User: The target is the bacterial proteinase inhibitor I42 chagasin domain-containing protein.

Target sequence: MGEKFKIALDSNPTTGYQWELSEPLDESIVKLIGSEYISDKPITIGSGGVEVWTFEAVGEGETEISMAYVRSWEKDVEPAQSKTLKVTVKNK

Starting binder: QHFRARAYLKKGSSGKKYGVFEFDDDKKNIRFIVLSYFDKNGNPNAVYVLYPKGKPIIEVEPLDYKDISEKDFKKYKKEFEELFEEYKKNQ

Expert: All structures and outcomes here are computed predictions, not laboratory measurements.

User: What does the binder swap P56→L do?

Expert: It is predicted to be harmless but no gain, so the starting binder remains the working design. The loop proline rests against target M1, E3 and V89. Leucine keeps E3, adds a backbone hydrogen bond to it and reaches target N91, apparently an even trade.

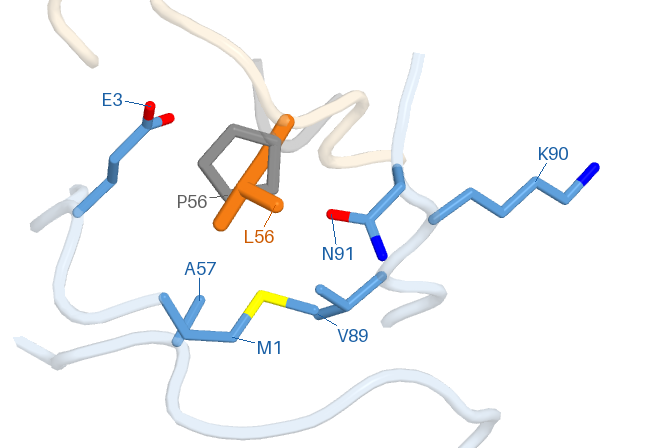
P56→L, with the old side chain gray, the new one orange and target residues, including E3, V89 and N91, blue. In every panel, a dashed line is a polar contact in that particular model; a bond that most other predictions lack is treated as absent in the text.

User: What about S36→A/I57→D?

Expert: Predicted affinity is about the same, and neither swap is kept. Binder position 36 loses a marginal contact with target I45. Aspartate keeps the backbone pairing with target K90 and forms a salt bridge to K92, without evident benefit.

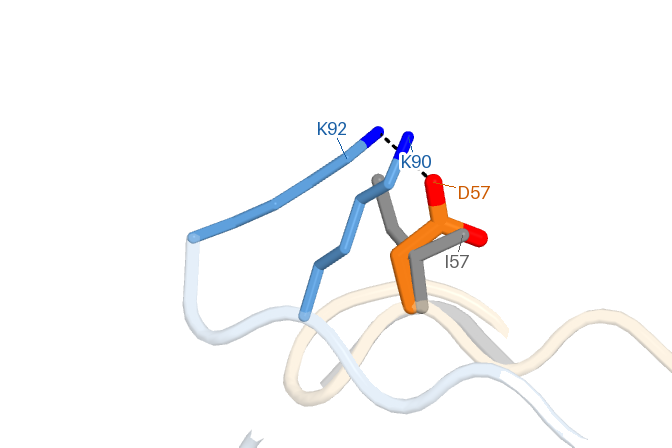
I57→D beside target K90 and K92.

User: And V47→I?

Expert: The modelled interface deteriorates. Valine, on the binder's fourth strand, nestles against target L9, K83 and L85. Isoleucine loses L9 despite being larger, suggesting that shape matters more here than hydrophobic bulk.

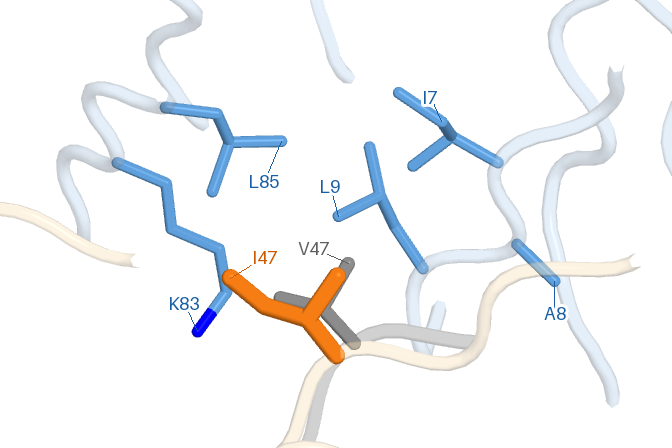
V47→I near target L9, K83 and L85.

User: How does F32→Y fare?

Expert: This mutant is predicted to be neutral and is set aside. Phenylalanine only grazes target I43, and tyrosine has no lasting contact. Binder F23 now meets target I43, and binder L83 meets target T44, to little effect.

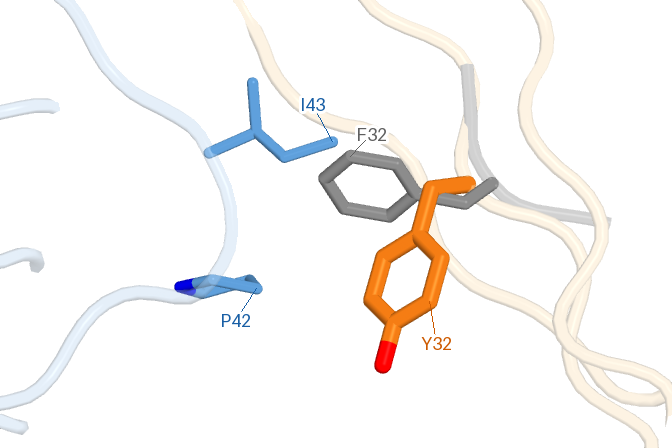
F32→Y with target P42 and I43.

User: What happens with A46→Q/V60→A?

Expert: Predicted affinity is lower. Glutamine gives up alanine's packing against target I45, while shortening binder V60 removes its contact with target L85. Either loss of nonpolar contact could be responsible.

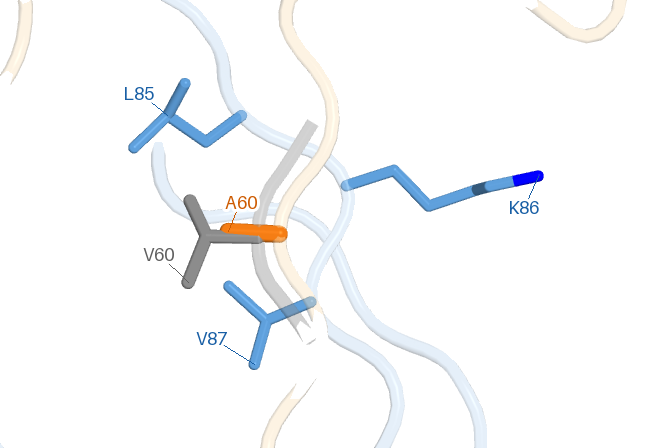
V60→A opposite target L85, K86 and V87.

User: And I58→Y?

Expert: The swap is predicted to be harmful. Isoleucine, on the binder's fifth strand, lies against target F5 and A57. Tyrosine keeps F5 and hydrogen-bonds to the target K4 backbone but loses A57, while binder P56 leaves target E3 and V89. The ring may be too bulky for this spot.

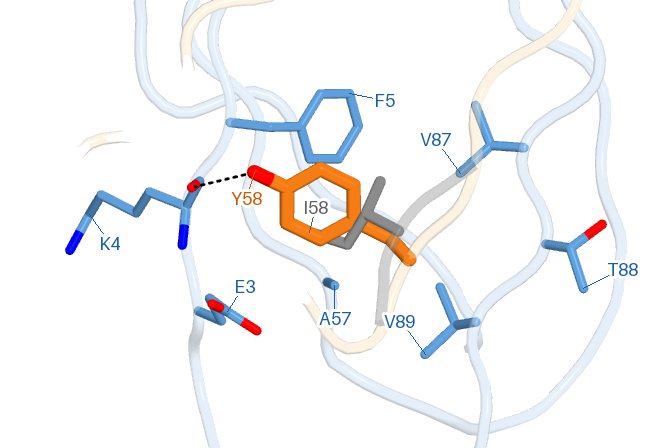
I58→Y among target E3, K4, F5 and A57.

User: What does L50→R/E61→T do?

Expert: It lowers predicted affinity. Both positions keep their backbone pairing, but arginine loses leucine's packing on target K6, and threonine loses glutamate's packing and salt bridge with target K86. The bridge from binder E59 to target K90 also goes. A more positive binder plausibly suits these lysines poorly, though neither swap is isolated.

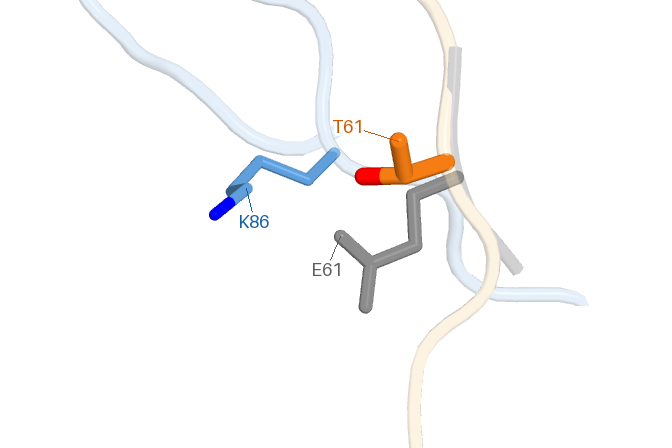
E61→T beside target K86.

User: How about F80→H?

Expert: It is predicted to be harmless, leaving the working design as it is. This binder helix position trades contact with target I43 for I45, so the target loop seems to accommodate either ring.

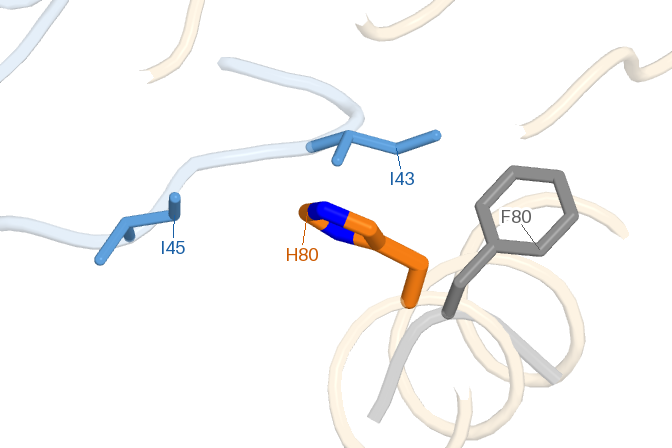
F80→H near target I43 and I45.

User: And F3→R/L63→I?

Expert: The modelled interface is about as good as before, and the pair is not adopted. Binder position 3 has no stable target contact either way. The similarly sized isoleucine preserves leucine's contacts with target E64, T84 and K86, including the backbone pairing with T84.

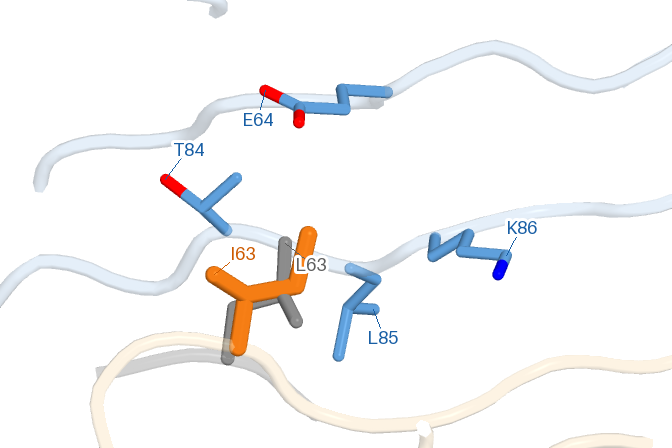
L63→I against target E64, T84 and K86.

User: What comes of P62→Y?

Expert: Predicted affinity is much lower. Proline only brushes target T84 and L85, whereas tyrosine lies against target K83 and L85 and hydrogen-bonds to the S82 backbone. These added contacts do not explain the drop; perhaps proline's rigidity shapes the binder strand.

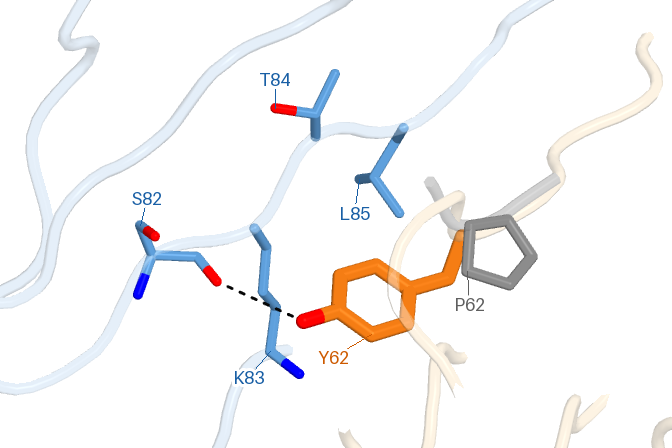
P62→Y alongside target S82, K83, T84 and L85.

User: What about V60→T/E79→I?

Expert: The modelled interface deteriorates sharply. Threonine is close to valine in shape, yet loses the packing against target L85, and binder position 79 loses a faint contact with target I45. A hydroxyl in a nonpolar site may be costly, but the swaps' effects cannot be separated.

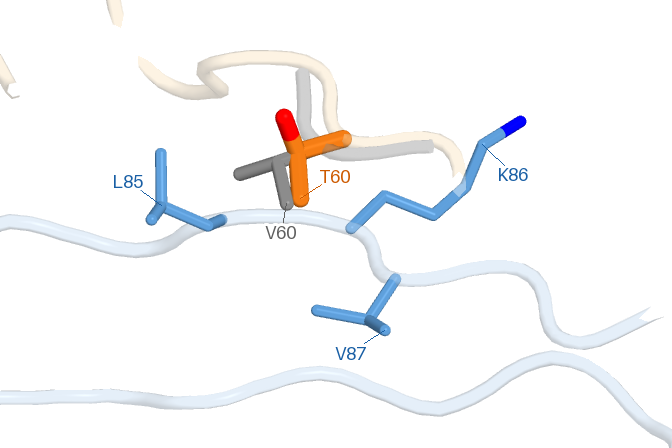
V60→T facing target L85, K86 and V87.

User: And V60→F?

Expert: This is predicted to be harmful. Phenylalanine keeps target L85 and adds F5 and V87, but binder V47 loses target L9. Together with the alanine and threonine mutants, this suggests a site suited to a nonpolar group of valine's size.

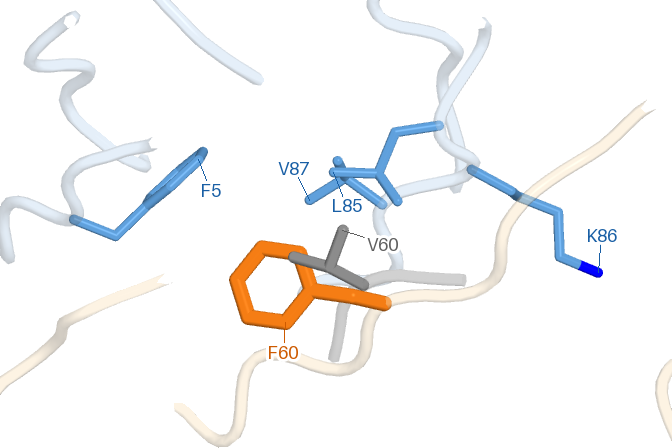
V60→F among target F5, L85 and V87.

User: How does E59→L/D64→E do?

Expert: Predicted affinity falls. Leucine retains the backbone pairing with target T88 but cannot form glutamate's salt bridge to target K90. Binder position 64 just skims target T84 either way. The lost charge may contribute, although P56→L loses the same bridge harmlessly.

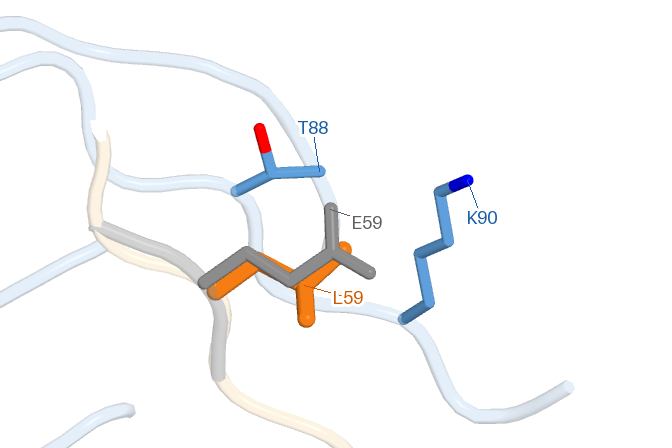
E59→L beside target T88 and K90.

User: What does Y48→N do?

Expert: The modelled interface deteriorates. Tyrosine covers target A8 and I43 and hydrogen-bonds to D10. Asparagine keeps only the backbone pairing with A8, probably being too short for the rest, and binder V47 loses target L9.

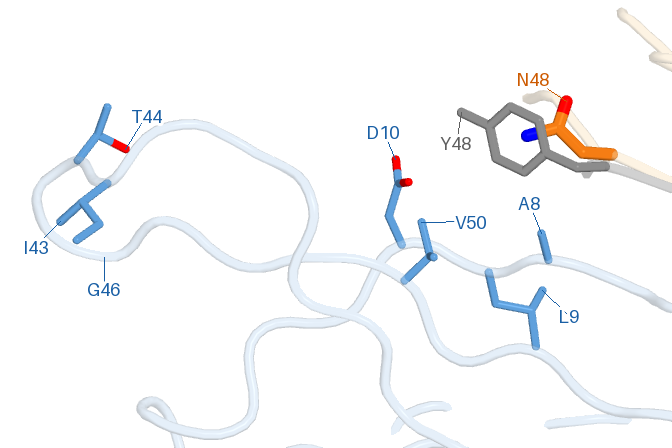
Y48→N near target A8, D10 and I43.

User: And F32→M?

Expert: The swap is predicted to be helpful, and this mutant becomes the working design. Where phenylalanine grazes target I43, methionine grazes T44 and I45, and binder Y87 replaces binder L83 against target I43. A flexible side chain may let the helix settle differently than either aromatic ring does, but the direct contacts explain little.

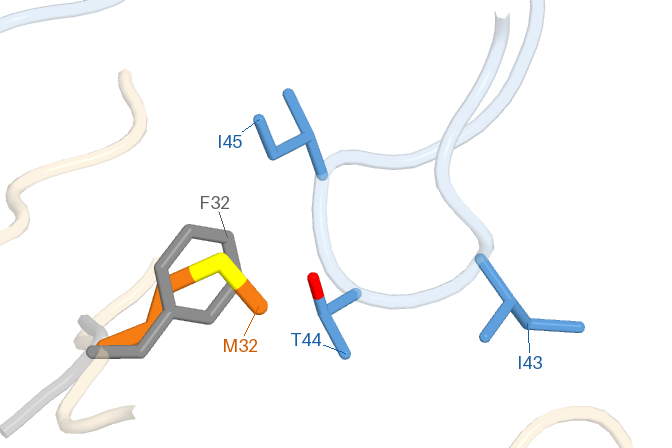
F32→M by target I43, T44 and I45.

User: What happens on adding V47→L/E61→Y?

Expert: Predicted affinity is far lower. Leucine keeps target L85 but exchanges L9 and K83 for I7. Tyrosine preserves glutamate's packing and backbone pairing with target K86. The shift at binder position 47 echoes V47→I, though removing a negative charge beside a lysine could also matter.

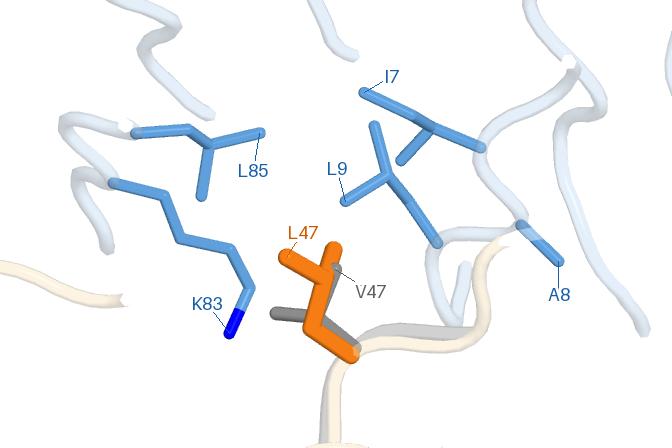
V47→L among target I7, L9, K83 and L85.

User: How about N45→T/V49→I?

Expert: The modelled interface improves, and both swaps join F32→M in the working design. Threonine keeps asparagine's hydrogen bond to target K83, while isoleucine lightly touches target I7 as well as K6. Binder E61 regains a salt bridge to target K86 that went with F32→M, and binder L83 returns to target I43. The strand may sit better, but neither swap can be credited alone.

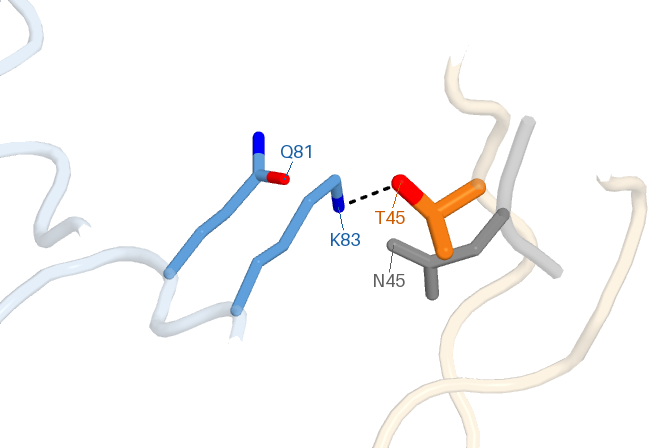
N45→T beside target Q81 and K83.

User: And R31→I/V47→I?

Expert: The pair is predicted to be harmful. Binder position 31 makes no lasting target contact before or after. Binder I47 holds only target K83, losing L9 and L85, and binder Y48 loses its hydrogen bond to target D10. This agrees with the result for V47→I alone.

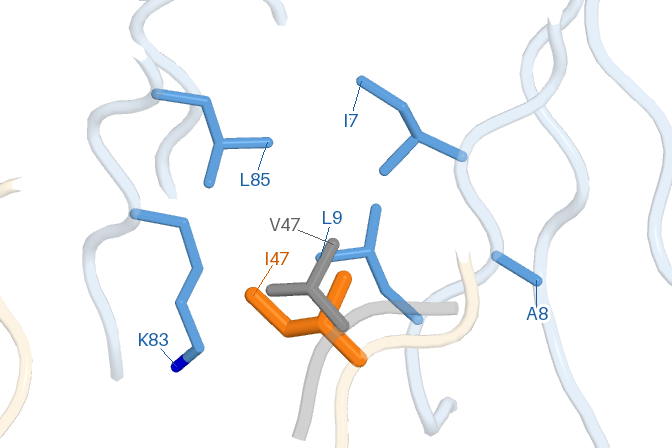
V47→I with target L9, K83 and L85.

User: What does I57→S do?

Expert: Predicted affinity is essentially unchanged, and the swap is not kept. Serine maintains the backbone pairing with target K90, as isoleucine and aspartate do, so this position seems to work mainly through its backbone.

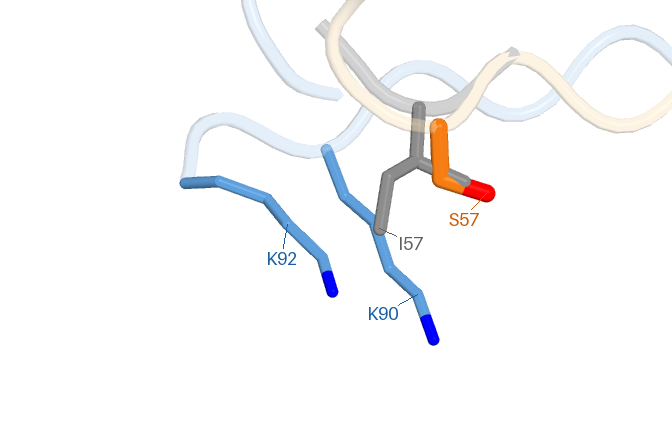
I57→S next to target K90 and K92.

User: Which design is best overall, and what does this target want?

Expert: The best carries F32→M/N45→T/V49→I, with a confidently modelled interface and higher predicted affinity than the start.

Its sequence: QHFRARAYLKKGSSGKKYGVFEFDDDKKNIRMIVLSYFDKNGNPTAVYILYPKGKPIIEVEPLDYKDISEKDFKKYKKEFEELFEEYKKNQ

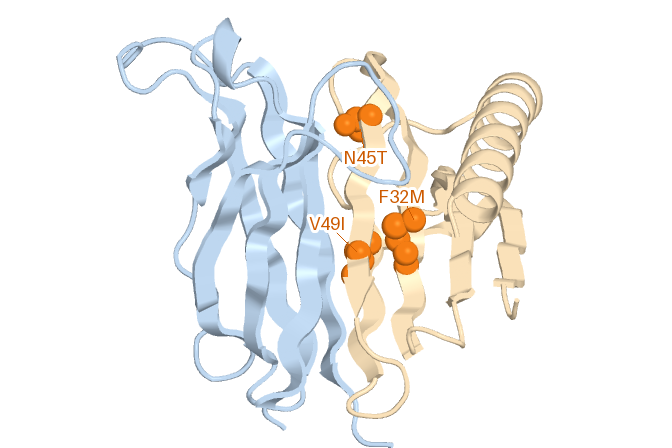
The whole final complex, with the target pale blue, the binder pale orange and side chains that differ from the start as orange spheres.

The predictions favor two binder strands that pair with the target's backbone: binder Y48 and L50 with target A8 and K6, and binder I57, E59, E61 and the adjoining L63 with target K90, T88, K86 and T84.

Compact nonpolar side chains suit the target's F5, L9, A57 and L85, namely valine at binder positions 47 and 60 and isoleucine at 58. Binder Y48 supplies a ring for packing and a hydrogen bond to target D10. Glutamates at binder positions 59 and 61 complement target K90 and K86, although either bridge can lapse without predicted cost. The gains come from subtle binder changes: methionine at 32, near the target's I43 loop, and T45 together with I49.

Binder positions 56, 57, 63 and 80 tolerate the swaps tried. The predictions disfavor enlarging binder V47, I58 or V60, shortening Y48 and especially putting tyrosine in place of P62. Mutants that make V60 smaller or polar, or remove E59 or E61, also fare worse, though each carries a second swap. Extra contacts alone do not ensure higher predicted affinity.